# Reading an antibody interface with a YybH family protein

The starting design is an antibody Fv set against a YybH family protein from Ruegeria.

Target sequence: MYDGKTMRMAVRDELDKLFEDYLIAYRQADADGCAAMYSVEAQLFSPFGSATGRKAIAELHRDWFTEGTENKSLTVLDSGQSGNLAWCLASFSEGEAAENGVSLNVLERQANGTWLIQMSSLNES

Starting design: VH: QVQLQESGPGLVKPSETLSLTCTVSGFSASKRDVHWVRQAPGKGLEWLGVIFYTGTTSYNTPFTSRLTISVDTSKNQFSLKLSSVTAADTAVYYCARRKWKAIDHWGQGTLVTVSS VL: EIVLTQSPDFQSVTPKEKVTITCRASQSVFIRLHWYQQKPDQSPKLLIKHATTLASGIPSRFSGSGSGTDFTLTINSLEAEDAATYYCQQGAGQPYTFGQGTKLEIK

Folding the sequences together gives this model.
Amino acid sequence: MYDGKTMRMAVRDELDKLFEDYLIAYRQADADGCAAMYSVEAQLFSPFGSATGRKAIAELHRDWFTEGTENKSLTVLDSGQSGNLAWCLASFSEGEAAENGVSLNVLERQANGTWLIQMSSLNES
Amino acid sequence: QVQLQESGPGLVKPSETLSLTCTVSGFSASKRDVHWVRQAPGKGLEWLGVIFYTGTTSYNTPFTSRLTISVDTSKNQFSLKLSSVTAADTAVYYCARRKWKAIDHWGQGTLVTVSS
Amino acid sequence: EIVLTQSPDFQSVTPKEKVTITCRASQSVFIRLHWYQQKPDQSPKLLIKHATTLASGIPSRFSGSGSGTDFTLTINSLEAEDAATYYCQQGAGQPYTFGQGTKLEIK
């Protein structure tokens, strides 16, 4: 019998690391680095722009960077895993809550063991 | 619910200063950008400027020497002052909130007539 | 300054027709193009944000398309209440600017 709580705690650490790396890339205005956290055919939906595919996601991030990068925050609120799929609920903001909300992310573990975002939906909180 | 309401004198004499207040509710003045836009009778919309949630401002080029936008966060109020007005400044003046990188709510507008 | 040019300036249309209004930007605004509806003696109301996203409470007969410099607002099956002036607005570069407006009247 599986302990689902134990599996969620383990994936939580991996997802925290993924989003730490994402924020490092974001603060460096590295659009390709941000987009590398997404699968090649990933979808990103948000109230301030949507993109399909890694190339388009990089372009969307370049647009986001024009309003500044240093105050971006992202915190994992909850997560879970079923086989090679994971989900993650995260809060995000840019500075003192000018644009903030919650994202739901669906991720897939790759053959090399890393997680990539397959779909991301950002909503205002 | 989000509301913005402009107020101020409806009549201003040429060469004087136009002064307006925008009172907001349903959001905090410290958390959102507010834009000012005007519309001369029978004409289109003209962007005047913005005060960002950080307190910094940006003004449309023709107004940089005459326009001041400010905020009093404790009163949830924004202010617009336009100095040295002429008849060309006769318009309905709107304040409007920006959220998610788009202006999403507008006040009802207030007509200001510049006449001697 | 980014100039937005709408077409047409004016259109008289019959209910239930499909209506298309265009907005051309003088330089790329990416997706930062928004559409507003203004009825007589009313303030503007947001219809479409970021080129394609329908604002809350707006009927599904309204849609937007485009990216870069060429944008379109479409009203499928026009209703009498849609008589208004429509403005595009760019939020990509300061100073922010509006198109000159498109007045839509019902026959």
């Amino acid at each position: 019998m599986y302990d689902g709580k134990t599996m969620r705690m383990a994936v939580r650490d991996e997802l925290d690391k993924l989003f730490e790396d994402y924020l490092i890339a974001y603060r460096q205005a590295d659009a390709d680095g941000c987009a590398a956290m997404y699968s090649v055919e990933a979808q990103l939906f948000s109230p301030f722009g949507s993109a399909t595919g890694r190339k388009a996601i990089a372009e969307l991030h370049r647009d986001w960077f024009t309003e500044g990068t240093e105050n971006k925050s992202l915190t994992v609120l909850d997560s879970g895993q079923s086989g090679n799929l994971a989900w993650c609920l995260a809060s995000f903001s840019e500075g003192e809550a000018a644009e903030n909300g919650v994202s739901l992310n669906v991720l897939e573990r790759q053959a090399n063991g890393t997680w990539l975002i397959q779909m991301s939906s950002l909503n205002e909180s | 619910q989000v509301q913005l309401q402009e107020s101020g004198p409806g009549l201003v004499k040429p060469s004087e200063t136009l002064s307006l207040t925008c009172t907001v509710s349903g959001f905090s003045a410290s958390k959102r950008d507010v834009h000012w836009v005007r519309q001369a009778p029978g004409k289109g919309l003209e962007w005047l400027g913005v005060i960002f949630y950080t307190g910094t401002t940006s003004y449309n080029t023709p107004f940089t020497s005459r326009l001041t936008i400010s905020v009093d966060t404790s009163k949830n109020q924004f202010s617009l002052k336009l100095s040295s007005v002429t008849a060309a400044d006769t318009a309905v003046y709107y304040c409007a909130r920006r959220k998610w990188k788009a202006i999403d709510h507008w006040g009802q507008g207030t007509l200001v007539t510049v006449s001697s | 300054e980014i100039v937005l040019t709408q077409s047409p300036d004016f259109q008289s249309v019959t209910p239930k027709e499909k209506v298309t209004i265009t907005c051309r930007a003088s330089q790329s605004v990416f997706i930062r193009l928004h559409w507003y509806q203004q009825k007589p003696d009313q303030s503007p109301k947001l219809l479409i944000k970021h080129a394609t996203t329908l604002a809350s409470g707006i009927p599904s007969r309204f849609s937007g398309s485009g990216s870069g410099t060429d944008f379109t607002l479409t009203i499928n099956s026009l209703e009498a209440e849609d008589a208004a002036t429509y403005y595009c607005q760019q939020g990509a570069g300061q100073p922010y600017t509006f198109g000159q407006g498109t007045k839509l009247e019902i026959k």

Numbering runs sequentially along each chain, and binder residues are marked heavy or light. Every structure and every effect on binding described here is computed, not measured.

Heavy CDR3 lies against target P47 and F48, with its basic residues paired to target E67 and E124. Heavy CDR1 and CDR2 meet the target loop around A98. Light CDR1 rests on the target helix carrying E59, L60 and D63.

## Heavy CDR3 and light CDR3

What follows from W to Q at heavy position 100, together with A to R at light position 92? The tryptophan touches target P47, F48, F92, E99 and N100 and hydrogen-bonds to E124, while the alanine has no steady partner.

Prediction: The mutant ranks better and becomes the incumbent, the design that later substitutions build on. Heavy Q100 keeps target P47, F48 and the E124 bond, and light R92 forms salt bridges with target E59 and D63. The new charge pairing may outweigh the lost packing, though this mutant alone cannot separate them.

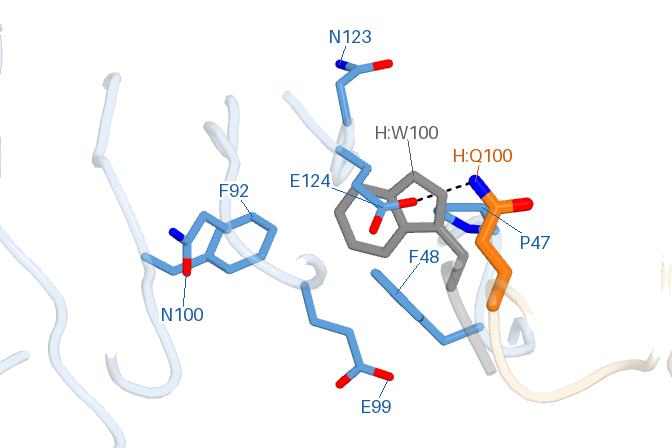
W to Q at heavy position 100 near target P47, F48, F92 and E124, with the old side chain gray, the new one orange and the target blue. The close-ups each come from a single predicted structure, whose polar contacts are dashed; the discussion ignores those that don't recur across predictions.

Suppose we try K to Y at heavy position 99 and Q to F at heavy position 100? The lysine grazes target E124, to which the glutamine hydrogen-bonds.

Prediction: The modelled interaction gets much weaker, and no reliable pose emerges. Removing both polar groups beside an acidic residue is a plausible cause, but neither substitution can be singled out.

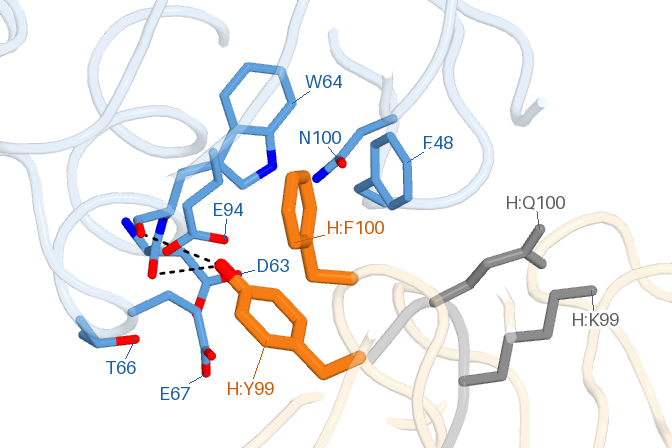
K to Y at heavy position 99 and Q to F at heavy position 100, with target F48, W64 and E67.

How about R to Q at heavy position 98, where the arginine forms a salt bridge with target E67?

Prediction: This one comes out behind. Glutamine makes no lasting target contact, which suggests that a shorter, neutral side chain cannot stand in for the charged one.

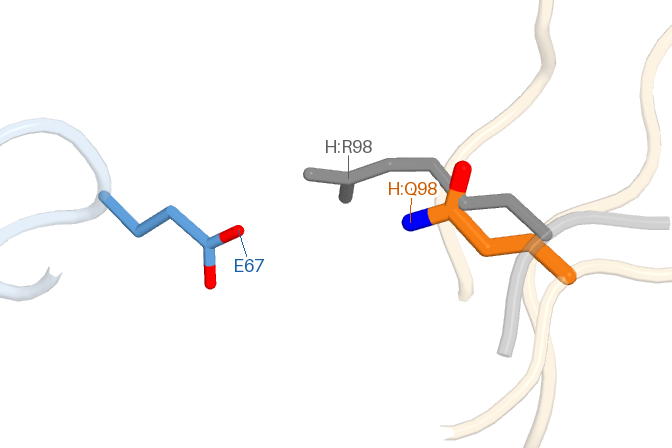
R to Q at heavy position 98, with target E67.

## Around light CDR1

What happens with Y to R at heavy position 53 plus R to P at light position 32? The tyrosine, in CDR2, leans on target A97. The arginine pairs with target D63 and hydrogen-bonds to the backbone of target F48.

Prediction: The pair is very damaging, and the binder's placement becomes uncertain. Proline can supply neither of the arginine's polar interactions and may distort the loop, although the heavy substitution could also contribute.

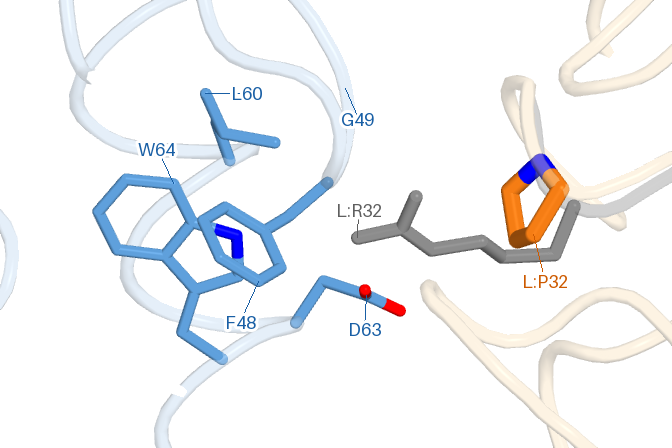
R to P at light position 32, overlaid on the incumbent's pose, with target F48, L60 and D63.

And R to H at light position 32 alone, replacing that same link to target F48 and D63?

Prediction: Modelled binding is sharply reduced, with no dependable pose. Here the loss belongs to this position. Histidine is shorter and mostly uncharged, so it probably cannot connect the backbone and the carboxylate as arginine does.

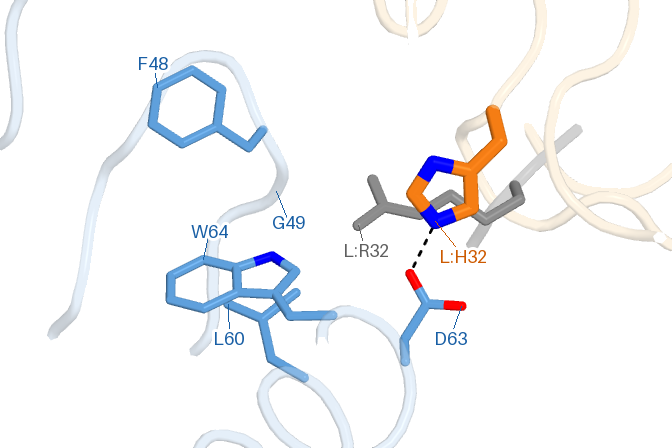
R to H at light position 32, with target F48, L60 and D63.

Where do F to P at light position 30 and H to Y at light position 50 take us? The phenylalanine covers target E59, L60 and D63, and the histidine, in CDR2, sits against target F48.

Prediction: The mutant ranks far worse, and its contacts cannot be read with confidence. It may suffer from lost helix packing, crowding at target F48, or both.

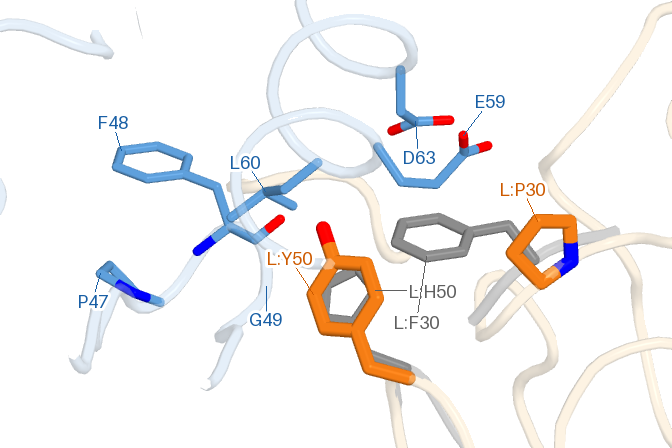
F to P at light position 30 and H to Y at light position 50, overlaid on the incumbent's pose, with target F48, E59, L60 and D63.

What of F to S at light position 30 with R to Y at light position 92? Both old residues engage target E59 and D63, one through packing and the other through charge.

Prediction: The design falls far behind and has no well-defined pose. The likely reason is that it gives up both a ring and a positive charge at the same helix, with the share of each unknown.

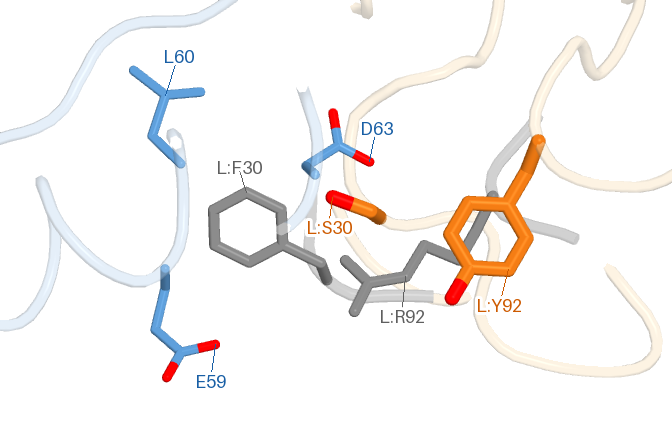
F to S at light position 30 and R to Y at light position 92, with target E59, L60 and D63.

## The tip of heavy CDR3

The incumbent is still the first mutant. How does it respond to Q to Y at heavy position 100, where glutamine touches target P47 and F48 and bonds to E124?

Prediction: The modelled interaction gets weaker. Tyrosine lies against target P47, F48, E99 and E124, and its hydrogen bond goes to the backbone of target N100 instead. These contacts do not clearly explain the decline.

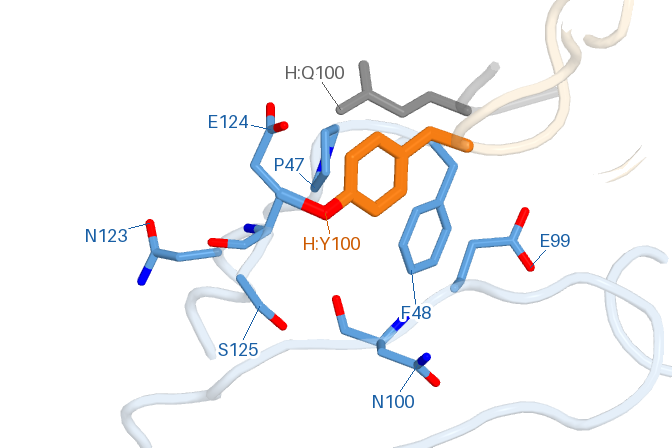
Q to Y at heavy position 100, with target P47, F48, N100 and E124.

Now take the same glutamine, beside target P47, F48 and E124. What does Q to W at heavy position 100 do?

Prediction: The substitution is advantageous, and this mutant becomes the incumbent. The restored tryptophan bonds to target E124 and spreads onto F92, E99 and N100. Its larger ring probably fits better, since neither glutamine nor tyrosine reaches target F92. Only light R92 now differs from the start, so that arginine is favorable in its own right.

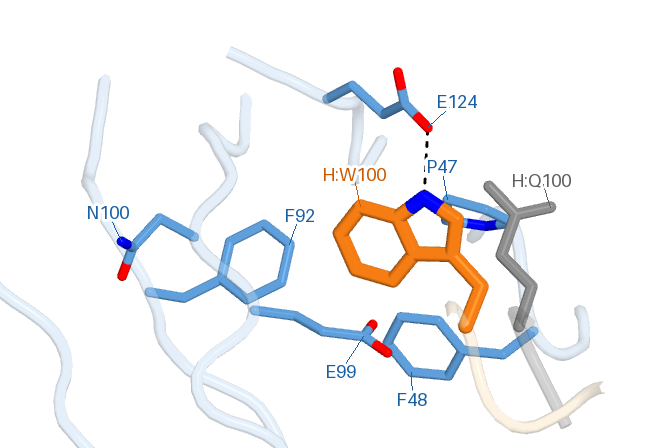
Q to W at heavy position 100, with target P47, F48, F92 and E124.

## The light chain beside target F48 and the helix

What should we expect from H to V at light position 50, whose ring rests on target F48?

Prediction: Expected binding is greatly reduced. Valine still touches target F48, but light R32 loses its bond to that residue's backbone and turns toward target E67. The histidine may therefore help hold the neighboring contacts in place.

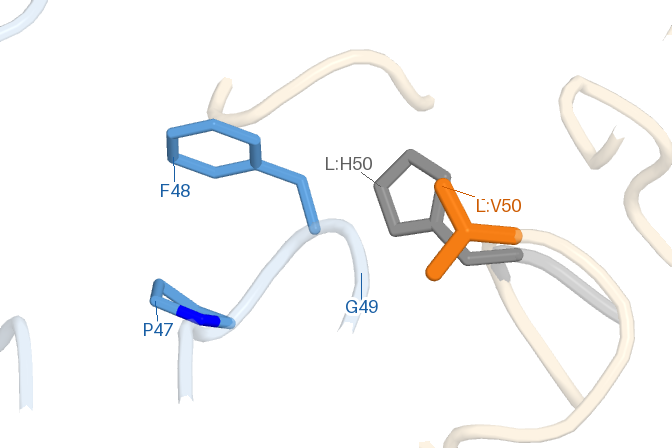
H to V at light position 50, with target P47, F48 and G49.

How does F to G at light position 30 fare, given the ring's contact with target E59, L60 and D63?

Prediction: It ranks far worse, leaving no trustworthy pose. Glycine removes the side chain and adds flexibility. Along with the mutants carrying proline or serine here, this suggests that the helix needs a broad hydrophobic partner.

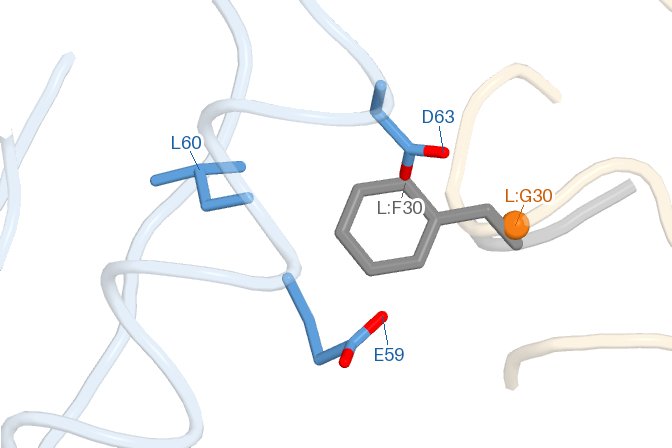
F to G at light position 30, with target E59, L60 and D63.

Next door, what comes of I to L at light position 31, which only brushes target F48 and G49?

Prediction: The mutant comes out behind. Leucine skims target G49, S50 and L60, while light R32 loses its bond to the target F48 backbone and heavy K101 loses its salt bridge to target E67. Moving a branch point seems enough to shift contacts elsewhere.

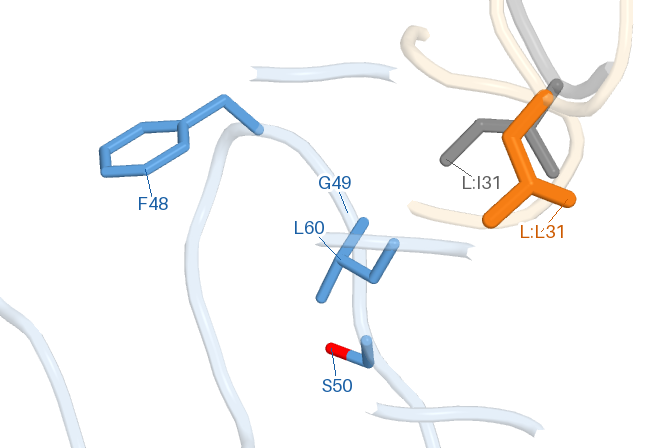
I to L at light position 31, with target F48, G49, S50 and L60.

## The heavy chain along the target's acidic loop

What is the effect of S in heavy CDR1, through R to S at position 32? In the incumbent, this arginine makes only glancing contact with target A98 and E99.

Prediction: Modelled binding is greatly improved, giving a new incumbent. Serine itself hardly meets target A98, but heavy D33 now settles against target A97 and A98 and hydrogen-bonds to the latter's backbone. Removing a bulky side chain probably lets its neighbor approach the loop.

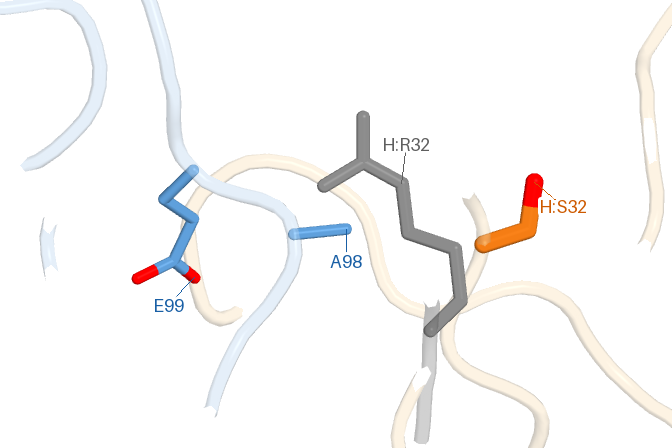
R to S at heavy position 32, with target A98 and E99.

With that serine carried forward, what about W to Y at heavy position 100? The tryptophan spans target P47, F48, F92, E99 and E124.

Prediction: The modelled interaction gets much weaker. Tyrosine keeps target P47 and F48 and hydrogen-bonds to E124, but loses F92 and E99. That bond apparently cannot make up for the indole's fit.

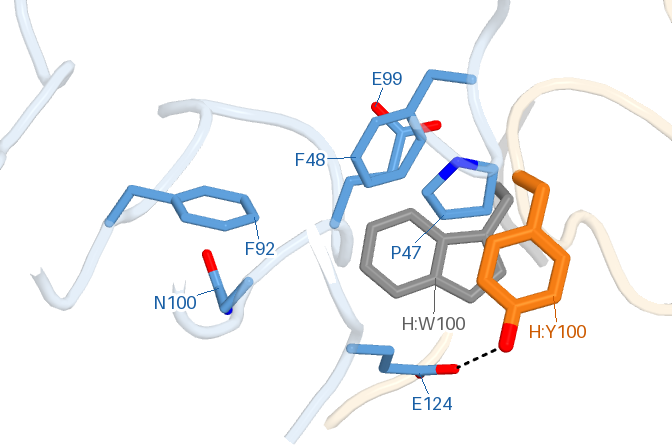
W to Y at heavy position 100, with target P47, F48, F92 and E124.

And K to F at heavy position 101? The lysine lies along target F48, forms salt bridges with target E67 and E99, and bonds to the latter through its own backbone.

Prediction: The substitution is strongly damaging, and the pose is left unresolved. A ring could offer packing, but it presumably leaves those glutamates short of a positive partner.

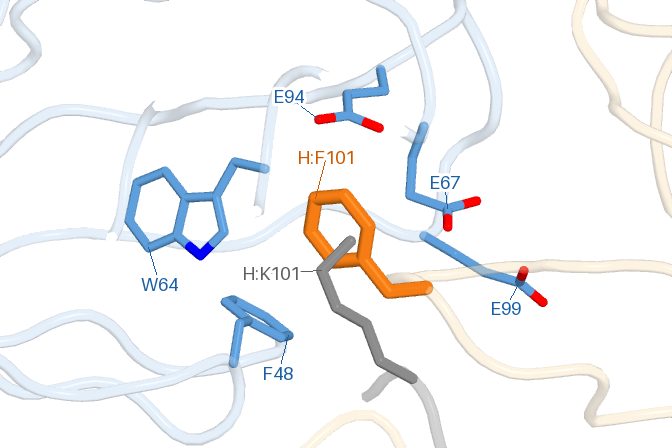
K to F at heavy position 101, with target F48, E67 and E99.

## The whole interface

The best design overall carries R to S at heavy position 32 and A to R at light position 92, with tryptophan back at heavy position 100. It ranks far better than the start, and its interface is predicted with confidence.

Final design: VH: QVQLQESGPGLVKPSETLSLTCTVSGFSASKSDVHWVRQAPGKGLEWLGVIFYTGTTSYNTPFTSRLTISVDTSKNQFSLKLSSVTAADTAVYYCARRKWKAIDHWGQGTLVTVSS VL: EIVLTQSPDFQSVTPKEKVTITCRASQSVFIRLHWYQQKPDQSPKLLIKHATTLASGIPSRFSGSGSGTDFTLTINSLEAEDAATYYCQQGRGQPYTFGQGTKLEIK

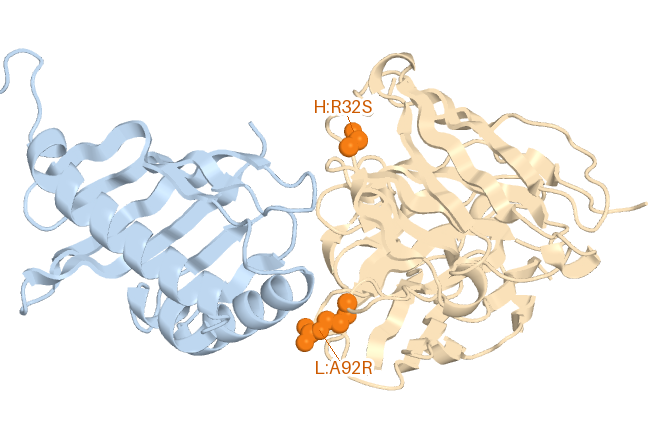
The final complex, with the target pale blue, the binder pale orange and the side chains that differ from the start as orange spheres.

So what does this target want? The predictions favor positive side chains facing its acids: light R32 and R92 at target D63, and heavy R98 and K101 at target E67 and E99. They also favor particular rings, with heavy W100 across target P47, F48 and F92, light F30 on the helix, and light H50 against target F48. At heavy position 32 they prefer a small serine, which appears to make room for heavy D33.

They argue against removing those charges, shrinking those rings, or treating tyrosine as a substitute for tryptophan. Even leucine in place of light I31 is disfavored, so a residue with little direct contact may still shape how its neighbors meet the target.